# An antibody Fv against a RelE/ParE family toxin

The starting design was an antibody Fv set against a type II toxin-antitoxin system RelE/ParE family toxin from Flavobacteriales. Its heavy chain (HC) reached a strand and the neighboring helices through CDR-H3, while its light chain (LC) lay against those helices, mainly through CDR-L1 and CDR-L2. All structures and changes in binding were computed, not measured.

Target sequence: MIEGNNPSYDIIWDHSAKEDLRLIFEFNKSKFSNEFAQKINIEIYEVVGNIVFLKQWQKDEILGEPYRRIVVRHYKVIYRISDNKTIRILMVFDVRQDPSKYKLE

Starting design: VH: EVQLVESGGGLVQPGGSLRLSCAASGYTFTNYYINWVRQAPGKGLEWVGWINPGTGGTTYAADFKRRFTFSLDTSKSTAYLQMNSLRAEDTAVYYCAKLNSRRNELFYYFDVWGQGTLVTVSS VL: DIQMTQSPSSLSASVGDRVTITCSASQDISADLNWYQQKPGKAPKVLIYFAYLLRSGVPSRFSGSGSGTDFTLTISSLQPEDFATYYCQQTDDTPWTFGQGTKVEIK

Here is the predicted structure of the unmutated complex.
């Protein structure tokens, strides 16, 4: 069990996770509004920033070790801990979309 | 209130030297990069480089790497830009700017800017 | 170095008009693109970051779009206070670079 609550860690977003955020933004803008899409992306960003304060970094049940997950609304954020006190954000997945897309590259 | 205040601009001859100051207040100085950006009269913005006040680490745009040096006095929450071998094309308003990001490195922008200080390089 | 090219270099528009400014990068910068507003005699201020996120306190008539190499800033209904020069900036790779600027004049 990897213990969290380590505010000295840096959070770094992989390119694929940045692209996931852009696609989520465009979907929410198209379906709802620019204002709602802004709110959702900022909420995801803020929840991810709080990973360092969590008591436990939960394992993702589907992807298994070494992957961890946190949930914000209907989005699952997949991350892992790297050697140099770094948390890498690997994917932001909308759990309502096609499950076959739930994979890392 | 987060503030950055530049000072030290003025008239200098070609080949001369000048040191600019950027005094920061209202936030934890060592947590955020300080960037230098310049703007020649009537022209656009040009990034000079940054310094990390927490580590002292620096990055310079290539054109400035040999002539400009960043430094800090953390006890005064102040960053410095030492400019040497000045040329007429270095005439510009020089801004310091605070980077927004600390440890959640998704996006970067300059969230607070100083008012700028004018450097004129002329005979 | 990543070159940023803005278009147009200047424009004139009436209050209420929709204004569109474009910015092109010399290589893929994903969404690492900001838009700044600068009024005469003042430092720039950020309007849009990460291509599409609106800075707190910026009016909702401003919006950003694009990814990769082509980006757009839109002002949906131009107001008198929007007279300014607008700059895009990439933050994908150092040296960080700005577009040449677009001057917006109100008539």
């Amino acid at each position: 069990m990897i213990e969290g609550n380590n505010p000295s860690y840096d959070i770094i977003w992989d390119h694929s996770a940045k692209e996931d955020l852009r696609l989520i933004f465009e979907f929410n803008k198209s379906k709802f509004s620019n204002e709602f899409a802004q709110k959702i992306n900022i909420e995801i960003y803020e929840v991810v920033g709080n990973i360092v304060f969590l008591k436990q970094w939960q394992k993702d049940e589907i992807l298994g070790e070494p992957y961890r997950r946190i949930v914000v609304r209907h989005y699952k954020v997949i991350y892992r801990i790297s050697d140099n006190k770094t948390i890498r954000i690997l994917m932001v997945f909308d759990v309502r979309q096609d499950p076959s897309k739930y994979k890392l590259e | 209130e987060v503030q950055l205040v530049e000072s030290g601009g003025g008239l200098v001859q070609p080949g001369g030297s000048l040191r600019l100051s950027c005094a920061a207040s209202g936030y934890t100085f060592t947590n955020y990069y300080i960037n230098w950006v310049r703007q020649a009269p009537g022209k656009g913005l040009e990034w000079v480089g940054w310094i990390n006040p927490g580590t002292g680490g620096t990055t310079y745009a290539a054109d400035f790497k040999r002539r400009f040096t960043f430094s800090l006095d953390t006890s005064k929450s102040t960053a410095y830009l030492q400019m040497n071998s000045l040329r007429a094309e270095d005439t510009a308003v020089y801004y310091c700017a605070k980077l927004n990001s600390r440890r959640n490195e998704l996006f970067y922008y300059f969230d607070v800017w100083g008012q700028g200080t004018l450097v004129t390089v002329s005979s | 170095d990543i070159q940023m090219t803005q278009s147009p270099s200047s424009l004139s528009a009436s209050v209420g008009d929709r204004v569109t400014i474009t910015c092109s990068a010399s290589q893929d910068i994903s969404a690492d693109l900001n838009w700044y507003q600068q009024k005469p005699g003042k430092a720039p201020k950020v309007l849009i970051y990460f291509a599409y996120l609106l800075r707190s306190g910026v009016p909702s008539r401003f919006s950003g779009s694009g990814s990769g190499t082509d980006f757009t800033l839109t002002i949906s209904s131009l107001q008198p206070e929007d007279f300014a020069t607008y700059y895009c900036q990439q933050t994908d790779d150092t040296p960080w670079t700005f577009g040449q600027g677009t001057k917006v004049e109100i008539k």

Numbering runs sequentially along each chain and follows no antibody scheme. Each variant was compared with the parent sequence, meaning the best design up to that point.

## 1. HC p.Phe107Tyr

This CDR-H3 substitution was expected to enhance affinity. Phenylalanine had rested against target Tyr45. Tyrosine preserved that contact and added a hydrogen bond to the backbone of target Asn41. Keeping the ring while offering a polar group probably explained the gain, although the new bond did not persist in later models. The variant became the parent sequence.

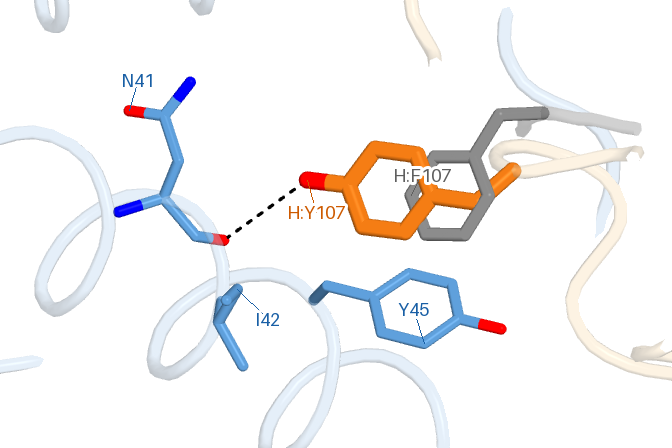
HC p.Phe107Tyr beside target Asn41, Ile42 and Tyr45, with the old side chain gray, the new one orange and the target's residues blue. Throughout, dashed lines are the polar contacts of just the one model drawn; the discussion ignores those that don't recur across predictions.

## 2. LC p.Phe50Thr

Predicted binding was reduced. In CDR-L2, phenylalanine had covered target Lys18 and Leu21, whereas threonine made no lasting contact. LC Ser30 also left target His15, and LC Tyr52 lost its hydrogen bond to target Asn41. A broad ring can span a leucine and the hydrocarbon stem of a lysine, and threonine was presumably too short. Phenylalanine stayed.

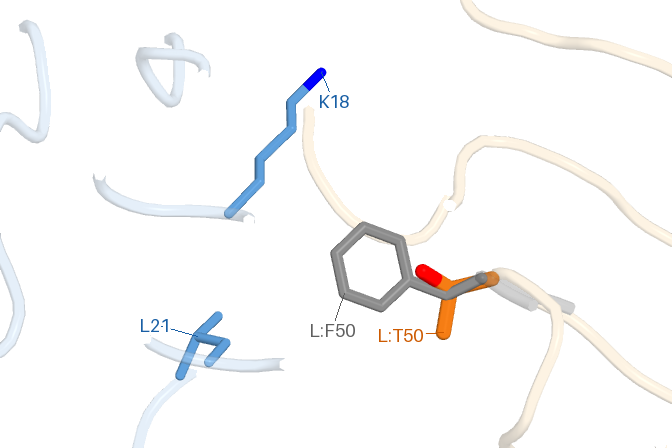
LC p.Phe50Thr with target Lys18 and Leu21.

## 3. HC p.Gly54Asn and HC p.Glu105Lys

Together, these substitutions were predicted to boost binding. HC position 54, in CDR-H2, had no stable target contact with either residue. In CDR-H3, Glu105 had placed a negative charge near target Asp10. Lysine formed a salt bridge there, leaned against target Asp10 and Ile11, and kept the backbone hydrogen bond to Ile11, while HC Arg103 gave up its own bridge to Asp10.

Replacing repulsion with attraction was the likeliest explanation, but neither substitution was tested alone. Both entered the parent sequence.

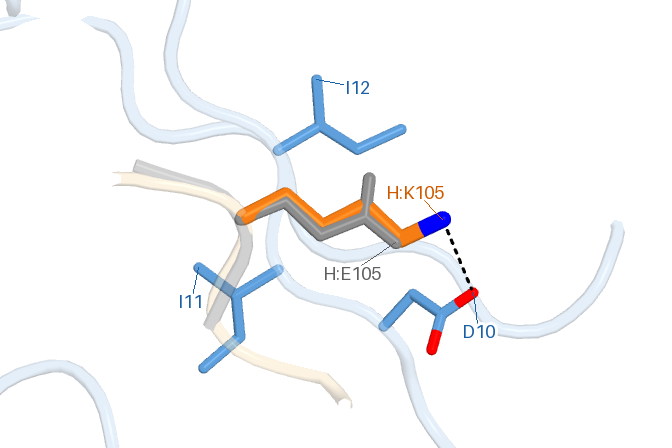
HC p.Glu105Lys with target Asp10, Ile11 and Ile12.

## 4. LC p.Asp92Tyr

Predicted binding was essentially unchanged. This CDR-L3 aspartate had only grazed target Lys18, and tyrosine found no consistent partner. The position seemed too peripheral for either charge or bulk to matter much, and the substitution was dropped.

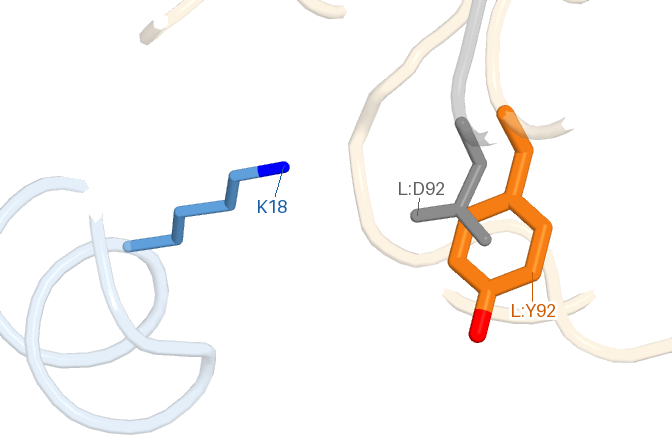
LC p.Asp92Tyr near target Lys18.

## 5. LC p.Ala31Ser

The predicted effect was positive. Alanine in CDR-L1 had made no sustained contact, and serine only brushed target Arg22. Nearby, LC Asp32 settled against target Lys18 and LC Phe50 against target Leu21. Serine may have helped seat its neighbors, since its own contact explained little. It joined the parent sequence.

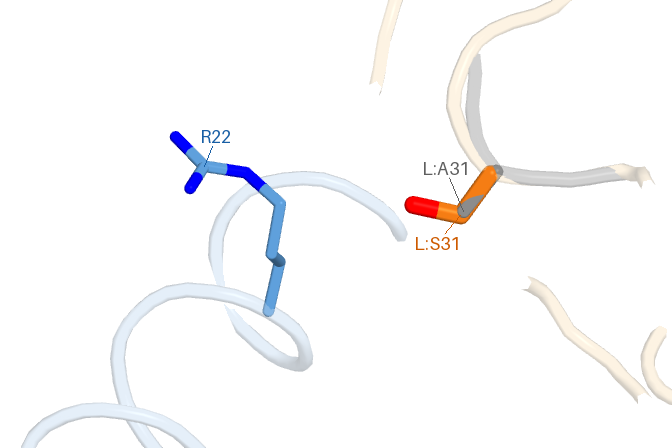
LC p.Ala31Ser near target Arg22.

## 6. HC p.Asn104Val and LC p.Tyr52Trp

This variant was expected to be a much weaker binder. HC Asn104 had hydrogen-bonded to target Trp13 and Tyr45. Valine lay against target Ile11 and Tyr45 but made none of those bonds. LC Tyr52 had bonded to target Asn41 and the Arg22 backbone. Tryptophan lost both links, despite spreading over target Leu21, Arg22, Phe25 and Asn41 and gaining a backbone bond to Gln38.

Extra nonpolar contact apparently could not replace well-placed polar groups, though the loss could not be divided between the sites. Neither substitution was kept.

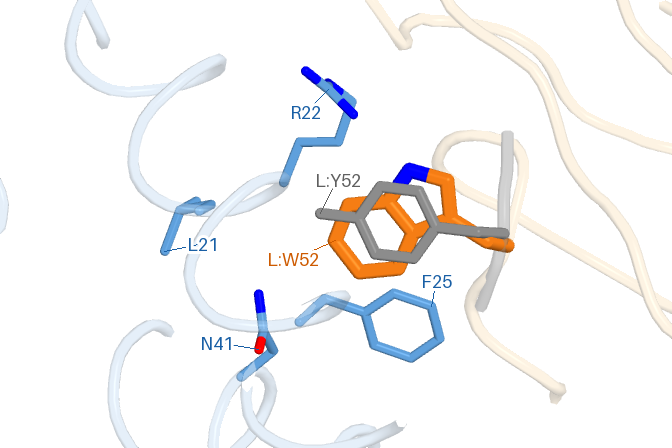
LC p.Tyr52Trp with target Leu21, Arg22, Phe25 and Asn41.

## 7. HC p.Tyr107Ser

Serine was predicted to diminish binding. It scarcely reached target Tyr45, where the tyrosine had packed. HC Asn104 lost its backbone hydrogen bond to that residue, and HC Leu106 slipped off target Lys18. A new bond from HC Asn100 to target Tyr45 evidently did not compensate. A hydroxyl without the ring seemed insufficient, so tyrosine remained.

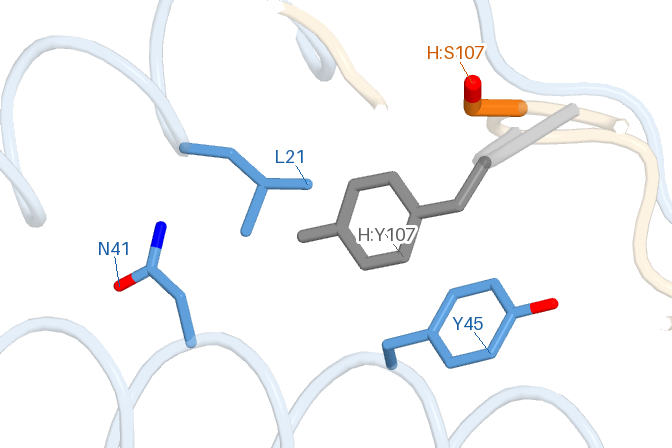
HC p.Tyr107Ser with target Leu21, Asn41 and Tyr45.

## 8. HC p.Leu106Ala and LC p.Leu53Phe

The predicted effect of this pair was strongly negative. HC Leu106 had nestled among target Trp13, Lys18, Leu21 and Tyr45, but alanine reached only the two aromatic residues. LC Phe53 kept leucine's contacts with target Phe25 and Gln38 and added Asn41, while LC Tyr52 lost its hydrogen bond to Asn41.

An underfilled hydrophobic pocket was a plausible cause, although the bulkier LC residue might also have disturbed its neighbor. Both leucines were retained.

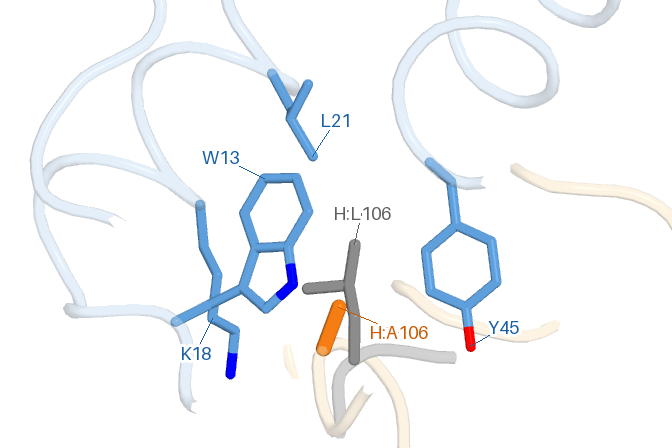
HC p.Leu106Ala with target Trp13, Lys18, Leu21 and Tyr45.

## 9. LC p.Leu54Tyr

The predicted effect was about neutral. This CDR-L2 position hydrogen-bonded to target Gln38 through its own backbone, which tyrosine could do as well as leucine. The ring added packing against Gln38, and HC Arg103 regained its salt bridge to target Asp10, without evident benefit. The parent sequence stood.

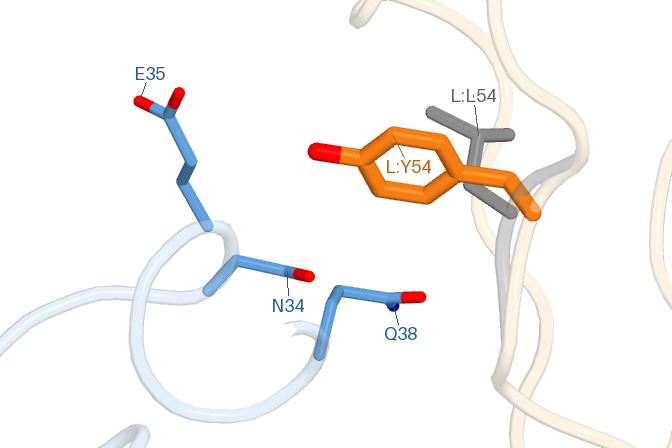
LC p.Leu54Tyr with target Asn34, Glu35 and Gln38.

## 10. LC p.Ser31Pro

Proline was expected to leave affinity about the same. It exchanged serine's glancing touch on target Arg22 for packing against target Lys18. Because proline has no hydroxyl, this argued against a specific serine hydrogen bond as the source of the earlier gain. Serine was kept.

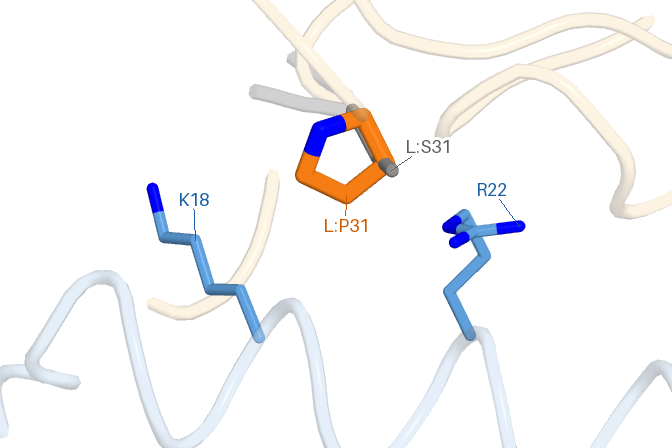
LC p.Ser31Pro with target Lys18 and Arg22.

## 11. HC p.Tyr107Glu

This substitution was expected to reduce affinity sharply. Glutamate still lay against target Tyr45, but HC Asn104 lost its backbone bond there and HC Lys105 no longer packed against target Asp10. Touching Tyr45 was apparently not enough. A charged group is costly to shield from water, and nearby target Glu46 might have added repulsion. The variant was discarded.

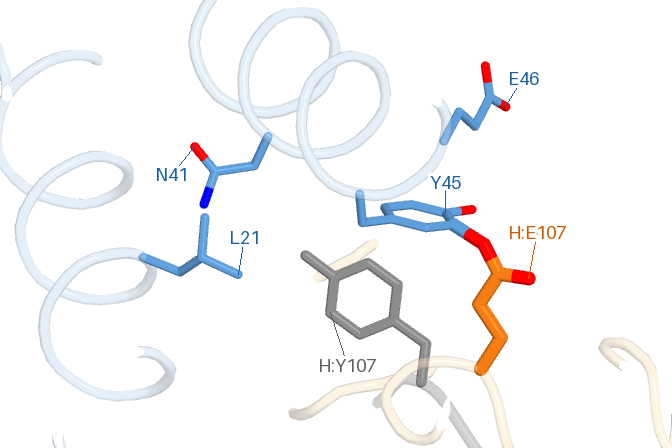
HC p.Tyr107Glu with target Leu21, Asn41, Tyr45 and Glu46.

## 12. LC p.Leu54Ile

Predicted binding was effectively unchanged. Like tyrosine before it, isoleucine preserved the backbone hydrogen bond to target Gln38 and added side-chain contact with it. Three residues now performed alike, suggesting that the main chain did the work here. Leucine stayed.

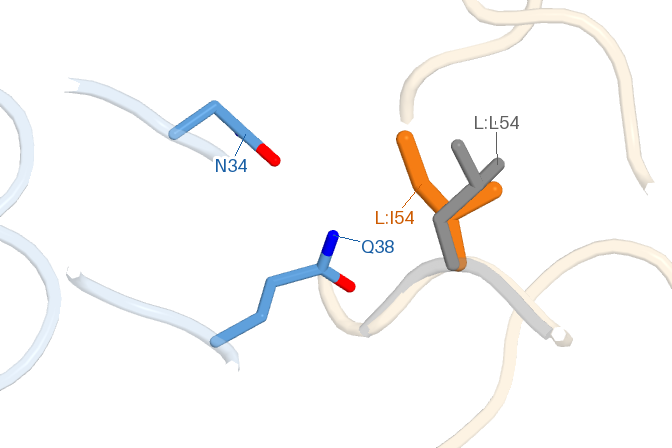
LC p.Leu54Ile with target Asn34 and Gln38.

## 13. HC p.Arg102Val and LC p.Tyr52Ser

The pair was predicted to diminish binding. HC Arg102 in CDR-H3 had no regular target partner, and valine merely skimmed target Asp10. LC Ser52 still touched target Phe25, but lost tyrosine's packing on target Arg22 and both of its hydrogen bonds. That pointed toward the LC substitution, without isolating it. Neither was carried forward.

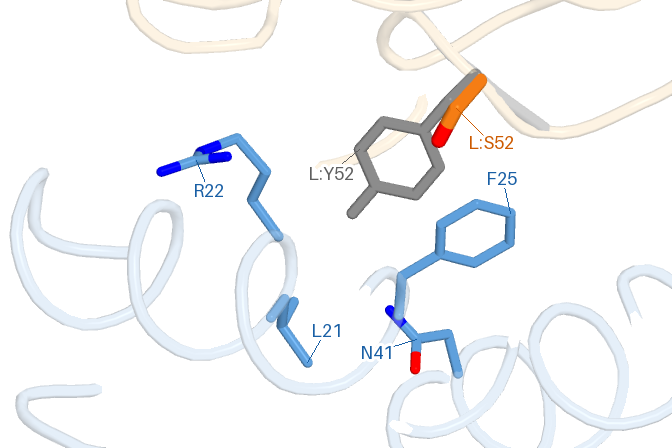
LC p.Tyr52Ser with target Leu21, Arg22, Phe25 and Asn41.

## 14. LC p.Ser30Thr

No appreciable change in affinity was predicted. Serine in CDR-L1 had rested on target His15, and threonine, larger by a methyl group, also reached target Lys18. This edge of the interface seemed to accept either small polar residue. The parent sequence kept serine.

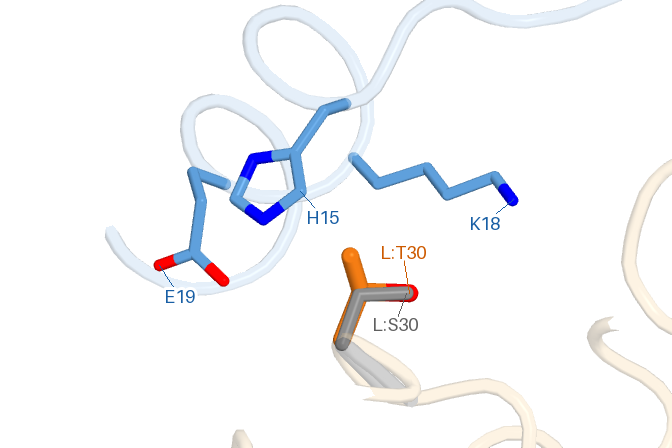
LC p.Ser30Thr with target His15, Lys18 and Glu19.

## 15. HC p.Tyr107Ala and LC p.Tyr52Phe

This variant was expected to be a weaker binder. HC Ala107 hardly reached target Tyr45, and HC Asn104 again lost its backbone bond there. LC Phe52 retained packing on target Arg22 and Phe25, but traded tyrosine's two hydrogen bonds for a backbone bond to target Gln38. Since shrinking HC position 107 had already been unfavorable alone, this result could not establish the value of the LC hydroxyl. Both tyrosines remained.

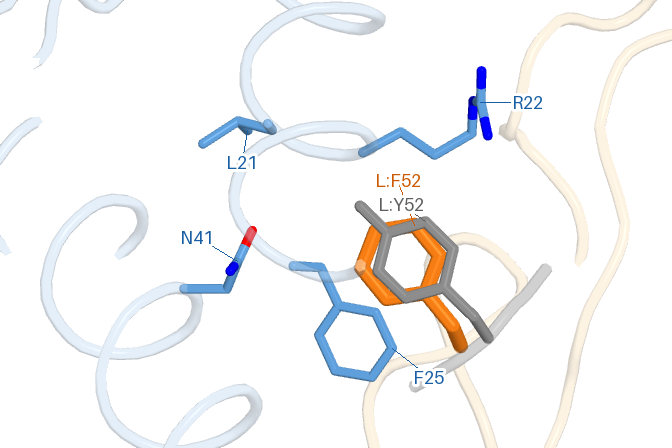
LC p.Tyr52Phe with target Leu21, Arg22, Phe25 and Asn41.

## The final design and what the target wants

The best design was variant 5, carrying HC p.Gly54Asn, p.Glu105Lys and p.Phe107Tyr with LC p.Ala31Ser. Its predicted binding was greatly improved over the start, and its interface was modelled with confidence.

Final sequence: VH: EVQLVESGGGLVQPGGSLRLSCAASGYTFTNYYINWVRQAPGKGLEWVGWINPNTGGTTYAADFKRRFTFSLDTSKSTAYLQMNSLRAEDTAVYYCAKLNSRRNKLYYYFDVWGQGTLVTVSS VL: DIQMTQSPSSLSASVGDRVTITCSASQDISSDLNWYQQKPGKAPKVLIYFAYLLRSGVPSRFSGSGSGTDFTLTISSLQPEDFATYYCQQTDDTPWTFGQGTKVEIK

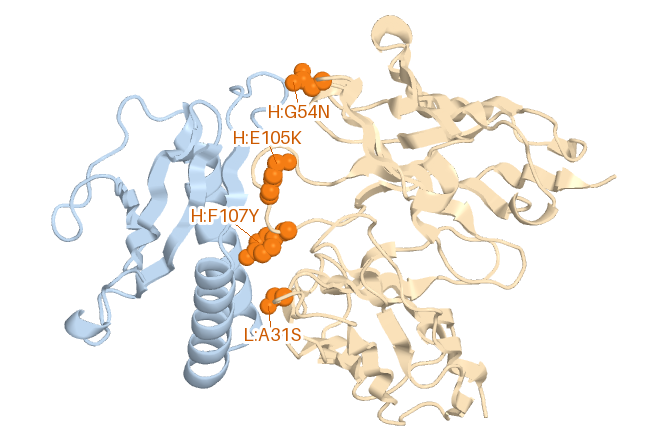
The final complex, with the target pale blue, the binder pale orange and the side chains that differ from the start as orange spheres.

The predictions favored aromatic rings against the target's helices: tyrosine at HC 107 on target Tyr45, and phenylalanine at LC 50 across target Lys18 and Leu21. These preferences had the clearest support, coming from single substitutions.

Paired substitutions suggested, less firmly, a hydrogen-bonding asparagine at HC 104, a pocket-filling leucine at HC 106, and tyrosine at LC 52 for both packing and polar bonds. They also favored lysine over glutamate at HC 105 beside target Asp10, although the final model showed packing there without the salt bridge. Serine or proline was preferred to alanine at LC 31, while LC 30, 54 and 92 tolerated the replacements tried.

Overall, the predictions favored keeping the central rings and hydrogen bonds intact, and avoiding short side chains at LC 50 or HC 107 and negative charge at HC 107 or, probably, HC 105.